# A nanobody against a Paenibacillus DUF1934 protein

The target was a DUF1934 domain-containing protein from Paenibacillus, possibly a single domain of it. The site lay mostly on its beta strands, bordered by loops.

Target sequence: MHKPEAAPAPRPPVKVAVTVESRGGGQRTAYRTQGDWYDKGDRSFIRYAEPAKEYGRTTTIVNIGPASVKILRQGDIRSDMTFVQGELRIGYYETAQGRMELAVRTRSVRDTWSSARTGSAARVRRGAVELAYDLEVAGERAGTYHVKLTIQEELSS

Starting nanobody: EVQLVESGGGLVQAGGSLRLSCAASGRTSGLFDIGWFRQAPGKERTFVARITSDGRYTYYADSVKGRFTISRDNAKNTVYLQMNSLKPEDTAIYYCAAGIEPIGEIAYPYWGQGTQVTVSS

This is the structural model for those sequences.
């Protein structure tokens, strides 16, 4: 007797190029890396290894939902920041040297999603998350920051 | 609360050396990365060097690589900037700042008052 089939294997994540741009305090930075996009319909998770050496073995997970974004770091640097439009949310930043409270007051949070042709015919999915927030570190105002995280699907060959 | 006090600035001839100190105080001062910035007259403040809170990683602006060395003595809560082969272009007020990197860049909630470095030709 033939069983119809085994349960489908879990869908692999989409490979993406990840760009993180930040400005605040008179500074502007950007970096680019590769990551995985787990598209759950009304929620997306972006997972990538932090590229800078001082992060050691640290993975960042960006959880993008309807009206909220959470950015979690796991590994040698541990942190938790939650962004909800117009709200103050308490998180943390922790290293081997110790732990500090973060106070995040979100001014705006938005995400945009699209697909577009690349070259002659291939369609490439893209997403962006834009955050503007005020930050306090261990009770002291650090400033206002703007972050844009952009993902772009990488088509395999 | 963290307080930062710079010292070691002064007048020096081109080609000479100075060592700046950034003394940090406060309960959580050892948890922060320390950066040095400088501001020349009529210019915006620019990055010079940074050392991580544990002292393992250092970063330098291209204009100072090979000439400046940042170091840290956590037992004394002090960060040093050794400046060698000084040029008149290095003339500026030098500030230290304490920060962490929440997302994509270092956030610096604490700044010192600055120390003047003048390099004569």
């Amino acid at each position: 007797m033939h069983k119809p089939e085994a349960a489908p294997a879990p869908r692999p994540p989409v490979k993406v190029a990840v760009t993180v741009e930040s400005r605040g305090g008179g500074q502007r930075t950007a970096y680019r890396t590769q990551g995985d996009w787990y598209d759950k319909g009304d929620r997306s998770f972006i997972r990538y290894a932090e590229p800078a050496k001082e992060y050691g073995r640290t993975t960042t997970i960006v959880n993008i939902g309807p009206a909220s974004v959470k950015i979690l770091r796991q590994g040698d640097i541990r942190s938790d920041m939650t962004f909800v439009q117009g709200e103050l949310r308490i998180g943390y930043y922790e290293t081997a040297q110790g732990r500090m409270e973060l106070a995040v007051r979100t001014r705006s949070v938005r995400d945009t999603w699209s697909s577009a042709r690349t070259g002659s015919a291939a369609r490439v999915r893209r997403g962006a998350v834009e955050l503007a927030y005020d930050l306090e570190v261990a009770g002291e105002r650090a400033g206002t920051y703007h972050v844009k995280l952009t993902i772009q699907e990488e088509l395999s060959s | 609360e963290v307080q930062l006090v710079e010292s070691g600035g002064g007048l020096v001839q081109a080609g000479g050396s100075l060592r700046l100190s950034c003394a940090a105080s406060g309960r959580t001062s050892g948890l922060f990365d320390i950066g040095w910035f400088r501001q020349a007259p009529g210019k915006e403040r620019t990055f010079v060097a940074r050392i991580t809170s544990d002292g393992r990683y250092t970063y330098y602006a291209d204009s100072v690589k090979g000439r400046f060395t940042i170091s840290r003595d956590n037992a004394k809560n002090t960060v040093y900037l050794q400046m060698n082969s000084l040029k008149p272009e290095d003339t500026a007020i030098y500030y230290c700042a304490a920060g962490i990197e929440p997302i994509g860049e270092i956030a610096y909630p604490y700044w010192g008052q600055g120390t003047q470095v003048t390099v004569s030709s």

Everything said here about binding, structures and outcomes alike, came from computation rather than measurement. Numbering runs sequentially along each chain, not by an antibody scheme. Each trial mutated the running best, and mutated residues were always the binder's.

## The CDR3 flank and CDR2

Trial 1 put glycine in place of Ala107 and valine in place of Tyr110, CDR3 residues that rested on the target's Tyr145 and Glu140, respectively. The predicted complex seemed more loosely bound. Gly107 only grazed Tyr145, and Val110 found no lasting partner. Lost packing was a likely cause, though either mutation could have been responsible.

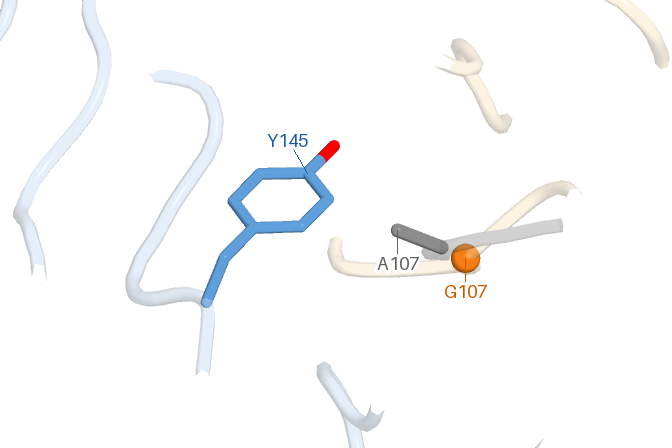
Glycine in place of Ala107 near Tyr145, with the old binder overlaid on the new pose; in close-ups the old side chain is gray, the new one orange and target residues blue. The close-ups each come from a single predicted structure, whose polar contacts are dashed; the description keeps to bonds found in a majority of the models.

Trial 2 put glutamine in place of Ser53, a CDR2 residue that just brushed the target's Gln97. The model indicated a stronger interface, and this became the running best. Gln53 lightly touched target Thr95 and Gln97, while binder Tyr110 gained a hydrogen bond to the backbone of target Ala138. The faint local contacts hardly explained the gain.

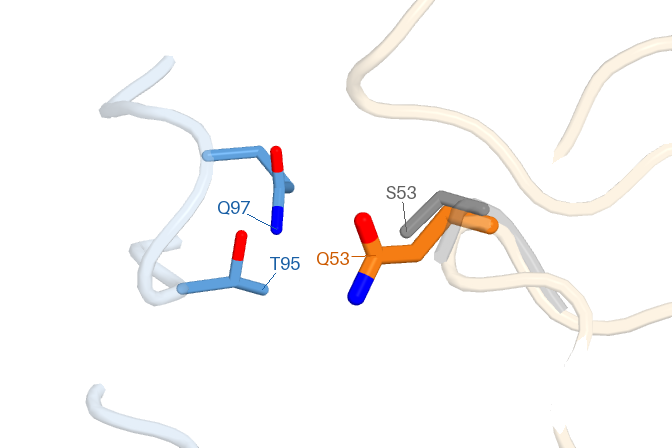
Glutamine in place of Ser53, with target Thr95 and Gln97.

Trial 3 put alanine in place of Tyr57, whose ring lay against the target's Lys53 and Glu54. Binding was expected to be weaker than the running best's. Ala57 scarcely reached Lys53, suggesting that a methyl group was too small to cover this loop.

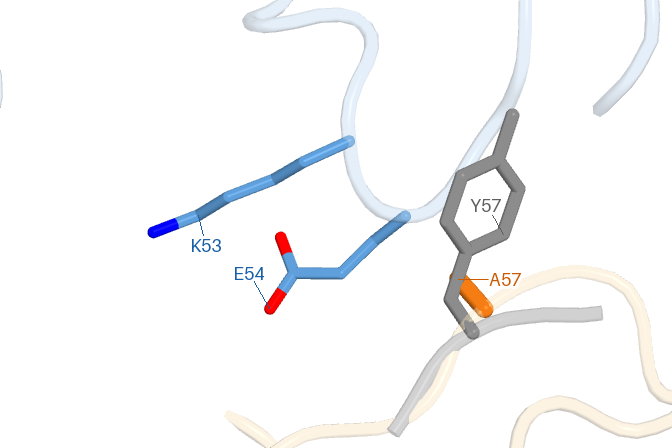
Alanine in place of Tyr57, with target Lys53 and Glu54.

## CDR3 along the strands

Trial 4 put glutamine in place of Glu105 and isoleucine in place of Pro109. Glu105 hydrogen-bonded to target Ser22 and the backbone from Arg23 to Gly25, while Pro109 sat against target Val137, Glu140 and Ala142. The pair favored predicted binding and was carried forward. Gln105 kept those bonds except the one to Gly25, and Ile109 packed against Val137 and Ala142. Removing a partly buried charge or adding nonpolar bulk might have helped, but neither was tested alone.

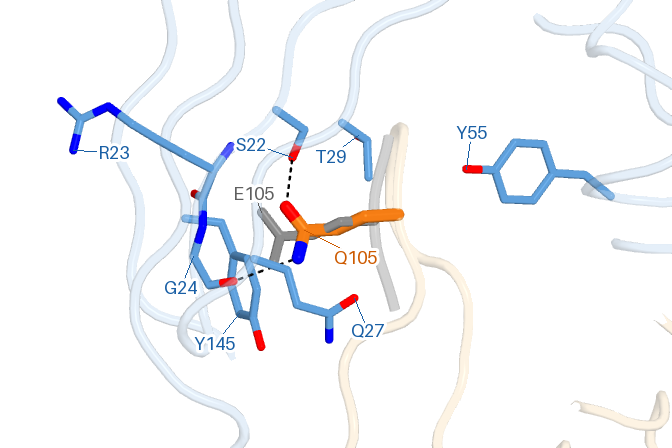
Glutamine in place of Glu105, with target Ser22, Arg23, Gly24, Thr29 and Tyr145.

Trial 5 put proline in place of Ile103, which nestled among the target's Ile71, Met81, Phe83 and Val147. The computed outcome was a loss of engagement. Pro103 retained Ile71 and Met81 but missed the other two, so its compact ring probably underfilled this hydrophobic pocket.

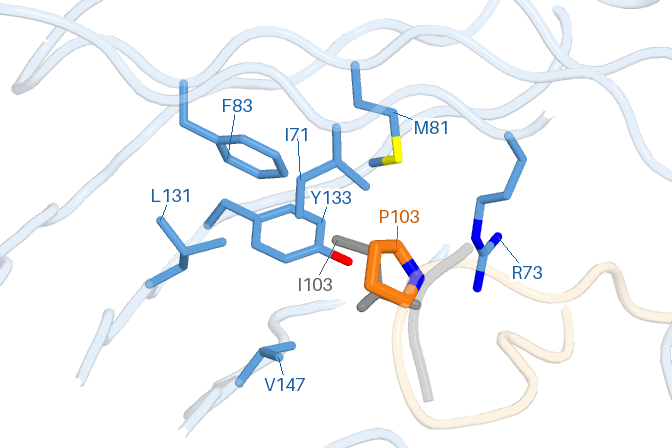
Proline in place of Ile103, with target Ile71, Met81, Phe83 and Val147.

Trial 6 put asparagine in place of Gln105, which hydrogen-bonded to target Ser22 and the backbone of Arg23 and Gly24. This impaired modelled binding. Asn105 still touched target Ser22 and Thr29, but lost those bonds and its packing against target Arg23 and Tyr145. Glutamate and glutamine had both reached these partners, so being one carbon shorter seemed to be the problem.

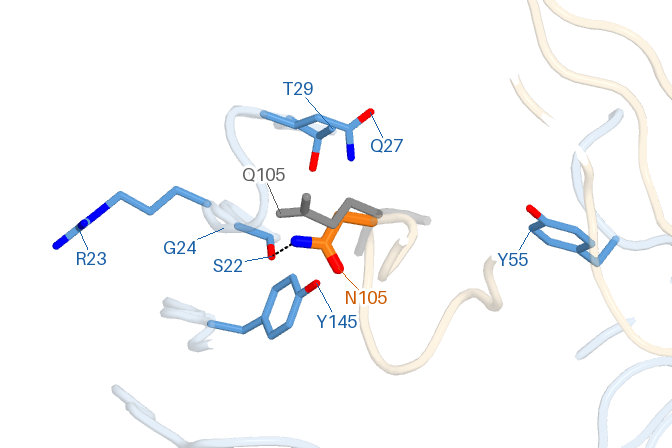
Asparagine in place of Gln105, with target Ser22, Arg23, Gly24, Thr29 and Tyr145.

Trial 7 put alanine in place of both Gly30, which skimmed target Gln97, and Glu101, which formed a salt bridge with target Arg73 and leaned on Tyr55. The complex appeared less tightly bound in the prediction. Ala30 remained marginal, and Ala101 kept its Tyr55 contact and backbone bonds but lost the bridge. That loss plausibly outweighed relief from the target's nearby acidic Glu50, although the two mutations were not separated.

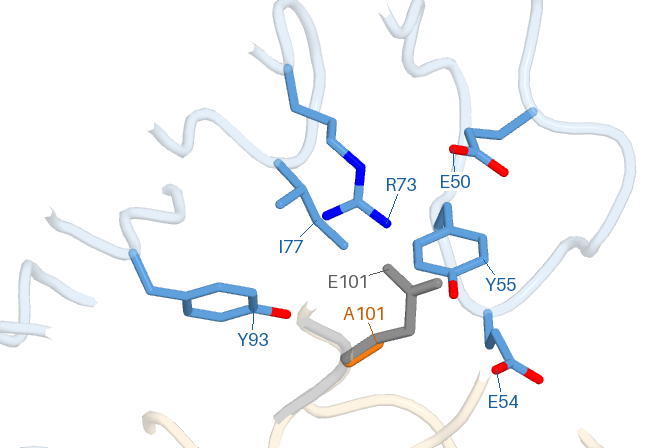
Alanine in place of Glu101, with target Glu50, Tyr55, Arg73 and Tyr93.

## The Thr95 edge and the Ile71 pocket

Trial 8 put histidine in place of Leu31, a CDR1 residue lying across the target's Gln97, Gly98 and Met100. The model left the interface about as strong as before, and leucine stayed. His31 preserved that packing and added a hydrogen bond to target Thr95. This edge apparently tolerated a polar ring without rewarding it.

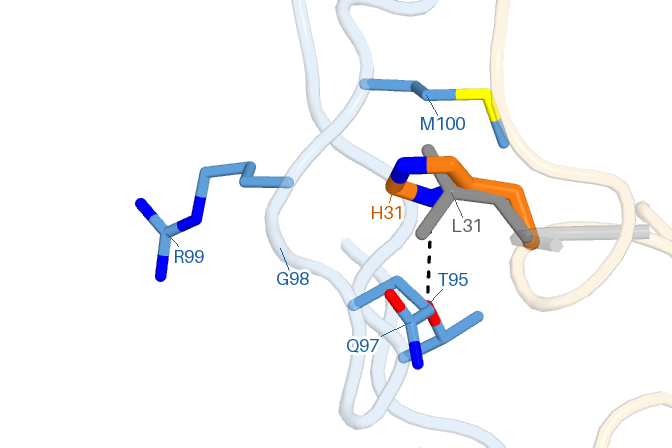
Histidine in place of Leu31, with target Thr95, Gln97, Gly98 and Met100.

Trial 9 put arginine in place of Ile103, the occupant of the target pocket lined by Ile71, Met81, Phe83 and Val147. Expected binding was far weaker than the running best's. Arg103 hydrogen-bonded to target Tyr31 and formed a salt bridge with Glu50, but left Phe83 and Val147 and approached the positive Arg73. The new polar bonds probably could not repay lost packing and a charge in nonpolar surroundings.

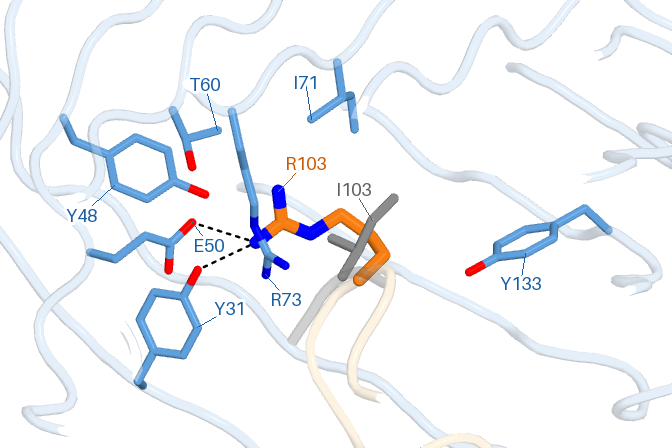
Arginine in place of Ile103, with target Tyr31, Glu50, Ile71 and Arg73.

Trial 10 restored serine in place of Gln53, which by then hydrogen-bonded to target Thr95 and packed against it and Gln97. The predicted influence on binding was roughly neutral, and glutamine was retained. Ser53 made only glancing contact with both. The benefit seen in trial 2 therefore seemed to depend on the rest of the binder.

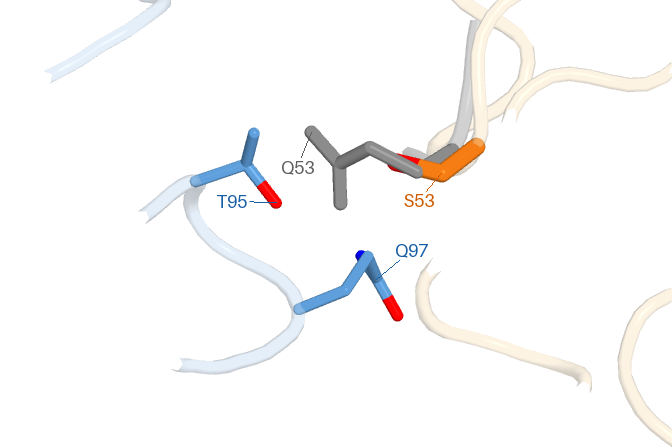
Serine in place of Gln53, with target Thr95 and Gln97.

## The Gly56 loop and the Val137 patch

Trial 11 put glutamate in place of Tyr57, which now rested on the target's Gly56. Modelled engagement declined. Glu57 lay against target Lys53 and Glu54 instead, and binder Arg50 lost its hydrogen bond to the Glu54 backbone. As with alanine, the missing ring was a likely cause, perhaps compounded by placing one acid beside another.

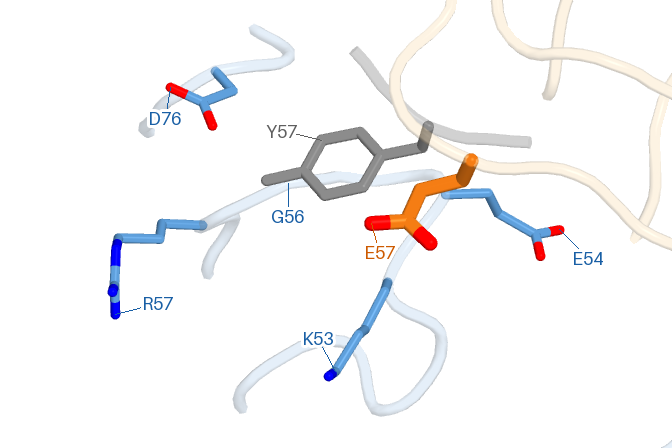
Glutamate in place of Tyr57, with target Lys53, Glu54 and Gly56.

Trial 12 put glutamine in place of Ile100, which packed against the target's Tyr93 and Val137. The mutation severely impaired predicted binding. Gln100 hydrogen-bonded to Tyr93 and touched target Met100, but gave up Val137. An amide was presumably a poor substitute for branched hydrocarbon on this greasy patch.

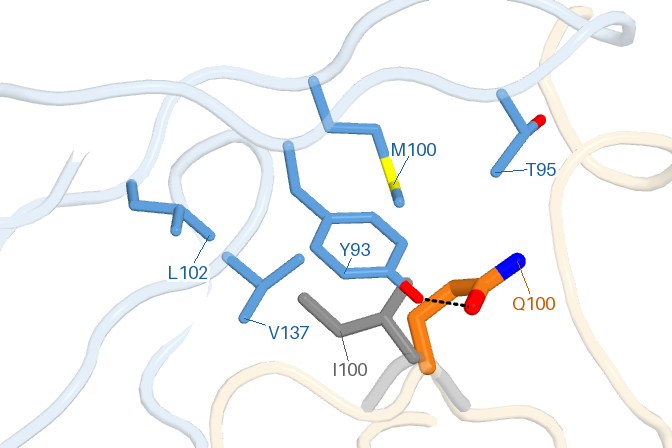
Glutamine in place of Ile100, with target Tyr93, Met100 and Val137.

Trial 13 put aspartate in place of Ile109, which covered the target's Val137 and Ala142. The computed complex seemed much more loosely bound. Asp109 touched both, but brought its carboxylate close to target Glu140. Repulsion and the cost of shielding a charge from water probably combined, whereas proline and isoleucine had been uncharged.

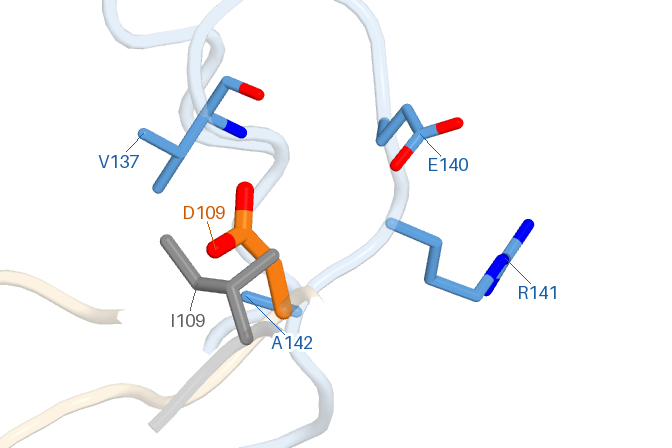
Aspartate in place of Ile109, with target Val137, Glu140 and Ala142.

## The middle of CDR3 and the surrounding rim

Trial 14 put isoleucine in place of Leu31 and histidine in place of Gly104. Leu31 lay over target Gln97, Gly98 and Met100, and the Gly104 backbone hydrogen-bonded to target Thr29 and Tyr55. The model indicated a weaker interface. Ile31 shifted toward target Tyr93 and Thr95. His104 pressed against target Val20, Tyr31, Tyr48 and Glu50, bonding to Tyr48 but losing both backbone bonds, and binder Gln105 lost its bond to target Ser22. Bulk at 104 may have displaced the loop, though Ile31 could also have contributed.

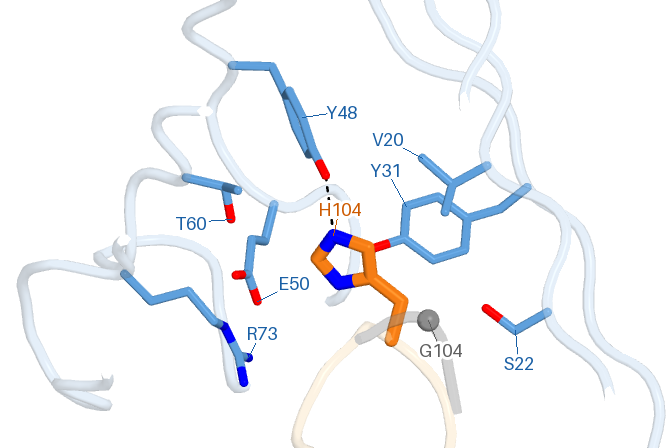
Histidine in place of Gly104, with target Val20, Tyr31, Tyr48 and Glu50.

Trial 15 put phenylalanine in place of Tyr57 and arginine in place of Tyr110, which touched target Gly56 and Glu140, respectively. Binding was expected to be on par with the running best's, so both tyrosines stayed. Phe57 spread along the target loop from Lys53 to Gly56, and Arg110 formed a salt bridge with Glu140. The ring at 57 seemed to matter more than its hydroxyl, unless the two mutations offset each other.

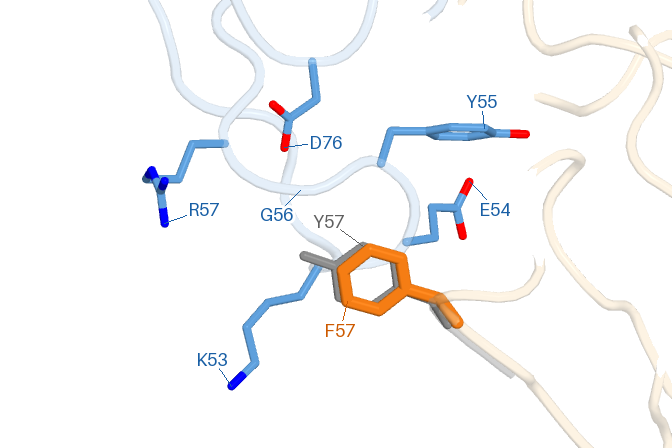
Phenylalanine in place of Tyr57, with target Lys53, Glu54, Tyr55 and Gly56.

Trial 16 put isoleucine in place of Pro102, which packed against target Met81 and Leu135 and bonded through its backbone to Arg73. The mutation favored predicted binding and joined the running best. Ile102 traded those contacts for target Tyr145, and binder Glu101 gained a hydrogen bond to target Thr58 and no longer lay close to Glu50. A backbone freed from proline may have settled better, but the contacts alone did not establish why.

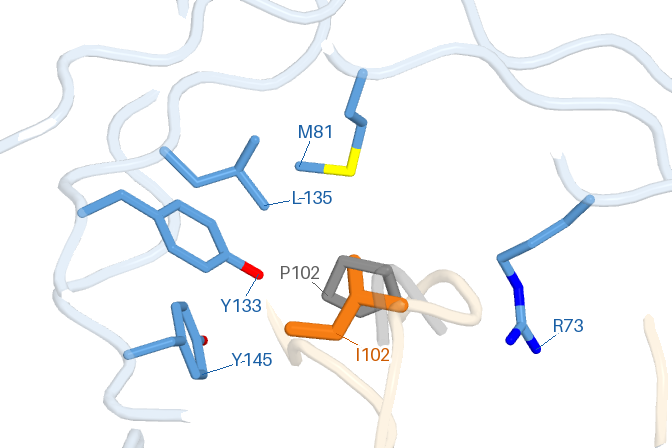
Isoleucine in place of Pro102, with target Arg73, Met81, Leu135 and Tyr145.

Trial 17 put valine in place of Ile106, whose backbone hydrogen-bonded to the target's Gln27. Computed engagement was essentially unchanged, and isoleucine was kept. Val106 lost that bond and only brushed target Tyr55, suggesting that little depended on the extra carbon.

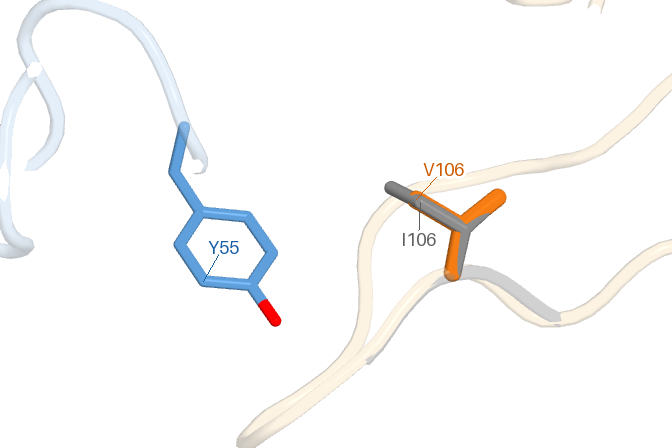
Valine in place of Ile106, with target Tyr55.

Trial 18 put tyrosine in place of Leu31, still over target Gln97, Gly98 and Met100, and leucine in place of Gly104, still bonded to target Thr29 and Tyr55. The pair greatly impaired modelled binding. Tyr31 kept leucine's partners. Leu104 wedged against the target stretches from Val20 to Ser22 and Thr29 to Tyr31, keeping the Thr29 bond but losing the one to Tyr55. Crowding at 104 would fit both this and trial 14, although position 31 changed each time too.

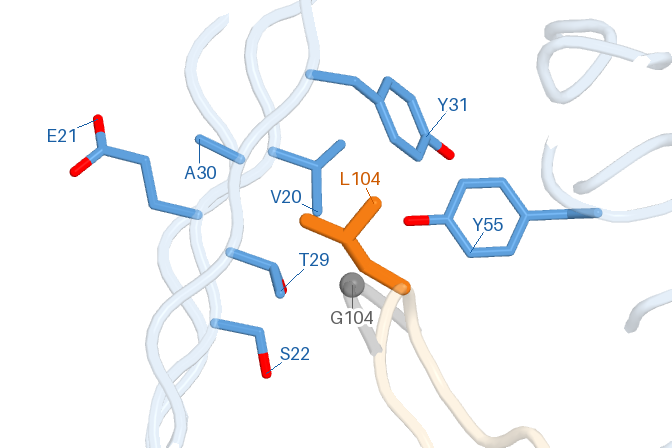
Leucine in place of Gly104, with target Val20, Ser22, Thr29, Tyr31 and Tyr55.

## The whole interface

The overall best came from trial 16, carrying glutamine in place of Ser53 and Glu105, and isoleucine in place of Pro102 and Pro109. It was predicted to bind far better than the starting nanobody, with a confidently modelled interface.

Final nanobody: EVQLVESGGGLVQAGGSLRLSCAASGRTSGLFDIGWFRQAPGKERTFVARITQDGRYTYYADSVKGRFTISRDNAKNTVYLQMNSLKPEDTAIYYCAAGIEIIGQIAYIYWGQGTQVTVSS

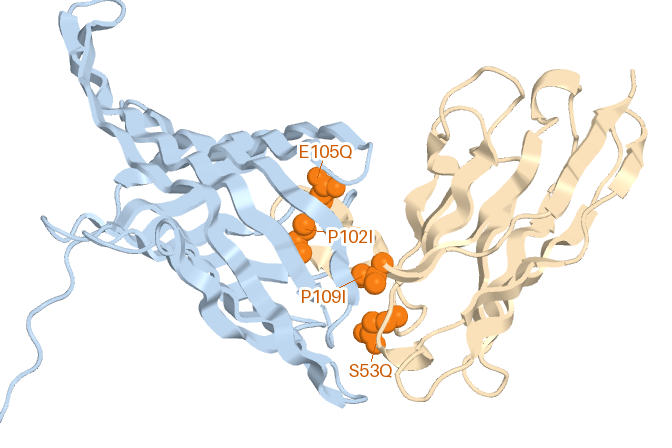
The final complex, with the target pale blue, the binder pale orange and side chains differing from the start as orange spheres.

The predictions favored an interface carried by CDR3, with nonpolar side chains at four positions: Ile100 against target Tyr93 and Val137, Ile102 against Tyr145, Ile103 against Ile71 and Val147, and Ile109 against Val137 and Ala142. Between these, they favored a side chain at 105 long enough to hydrogen-bond to target Ser22 and the neighboring backbone. With less certainty, because the mutations came in pairs, they also favored an acid at 101 facing target Arg73 and glycine at 104.

Outside CDR3, they favored an aromatic ring at binder position 57, while positions 31 and 53 allowed some latitude, as did 106 within it. The largest predicted penalties from single mutations came from glutamine at 100, arginine at 103 and aspartate at 109. Polar or charged groups on these hydrophobic anchors were the main thing to avoid, even when they offered a new hydrogen bond or salt bridge.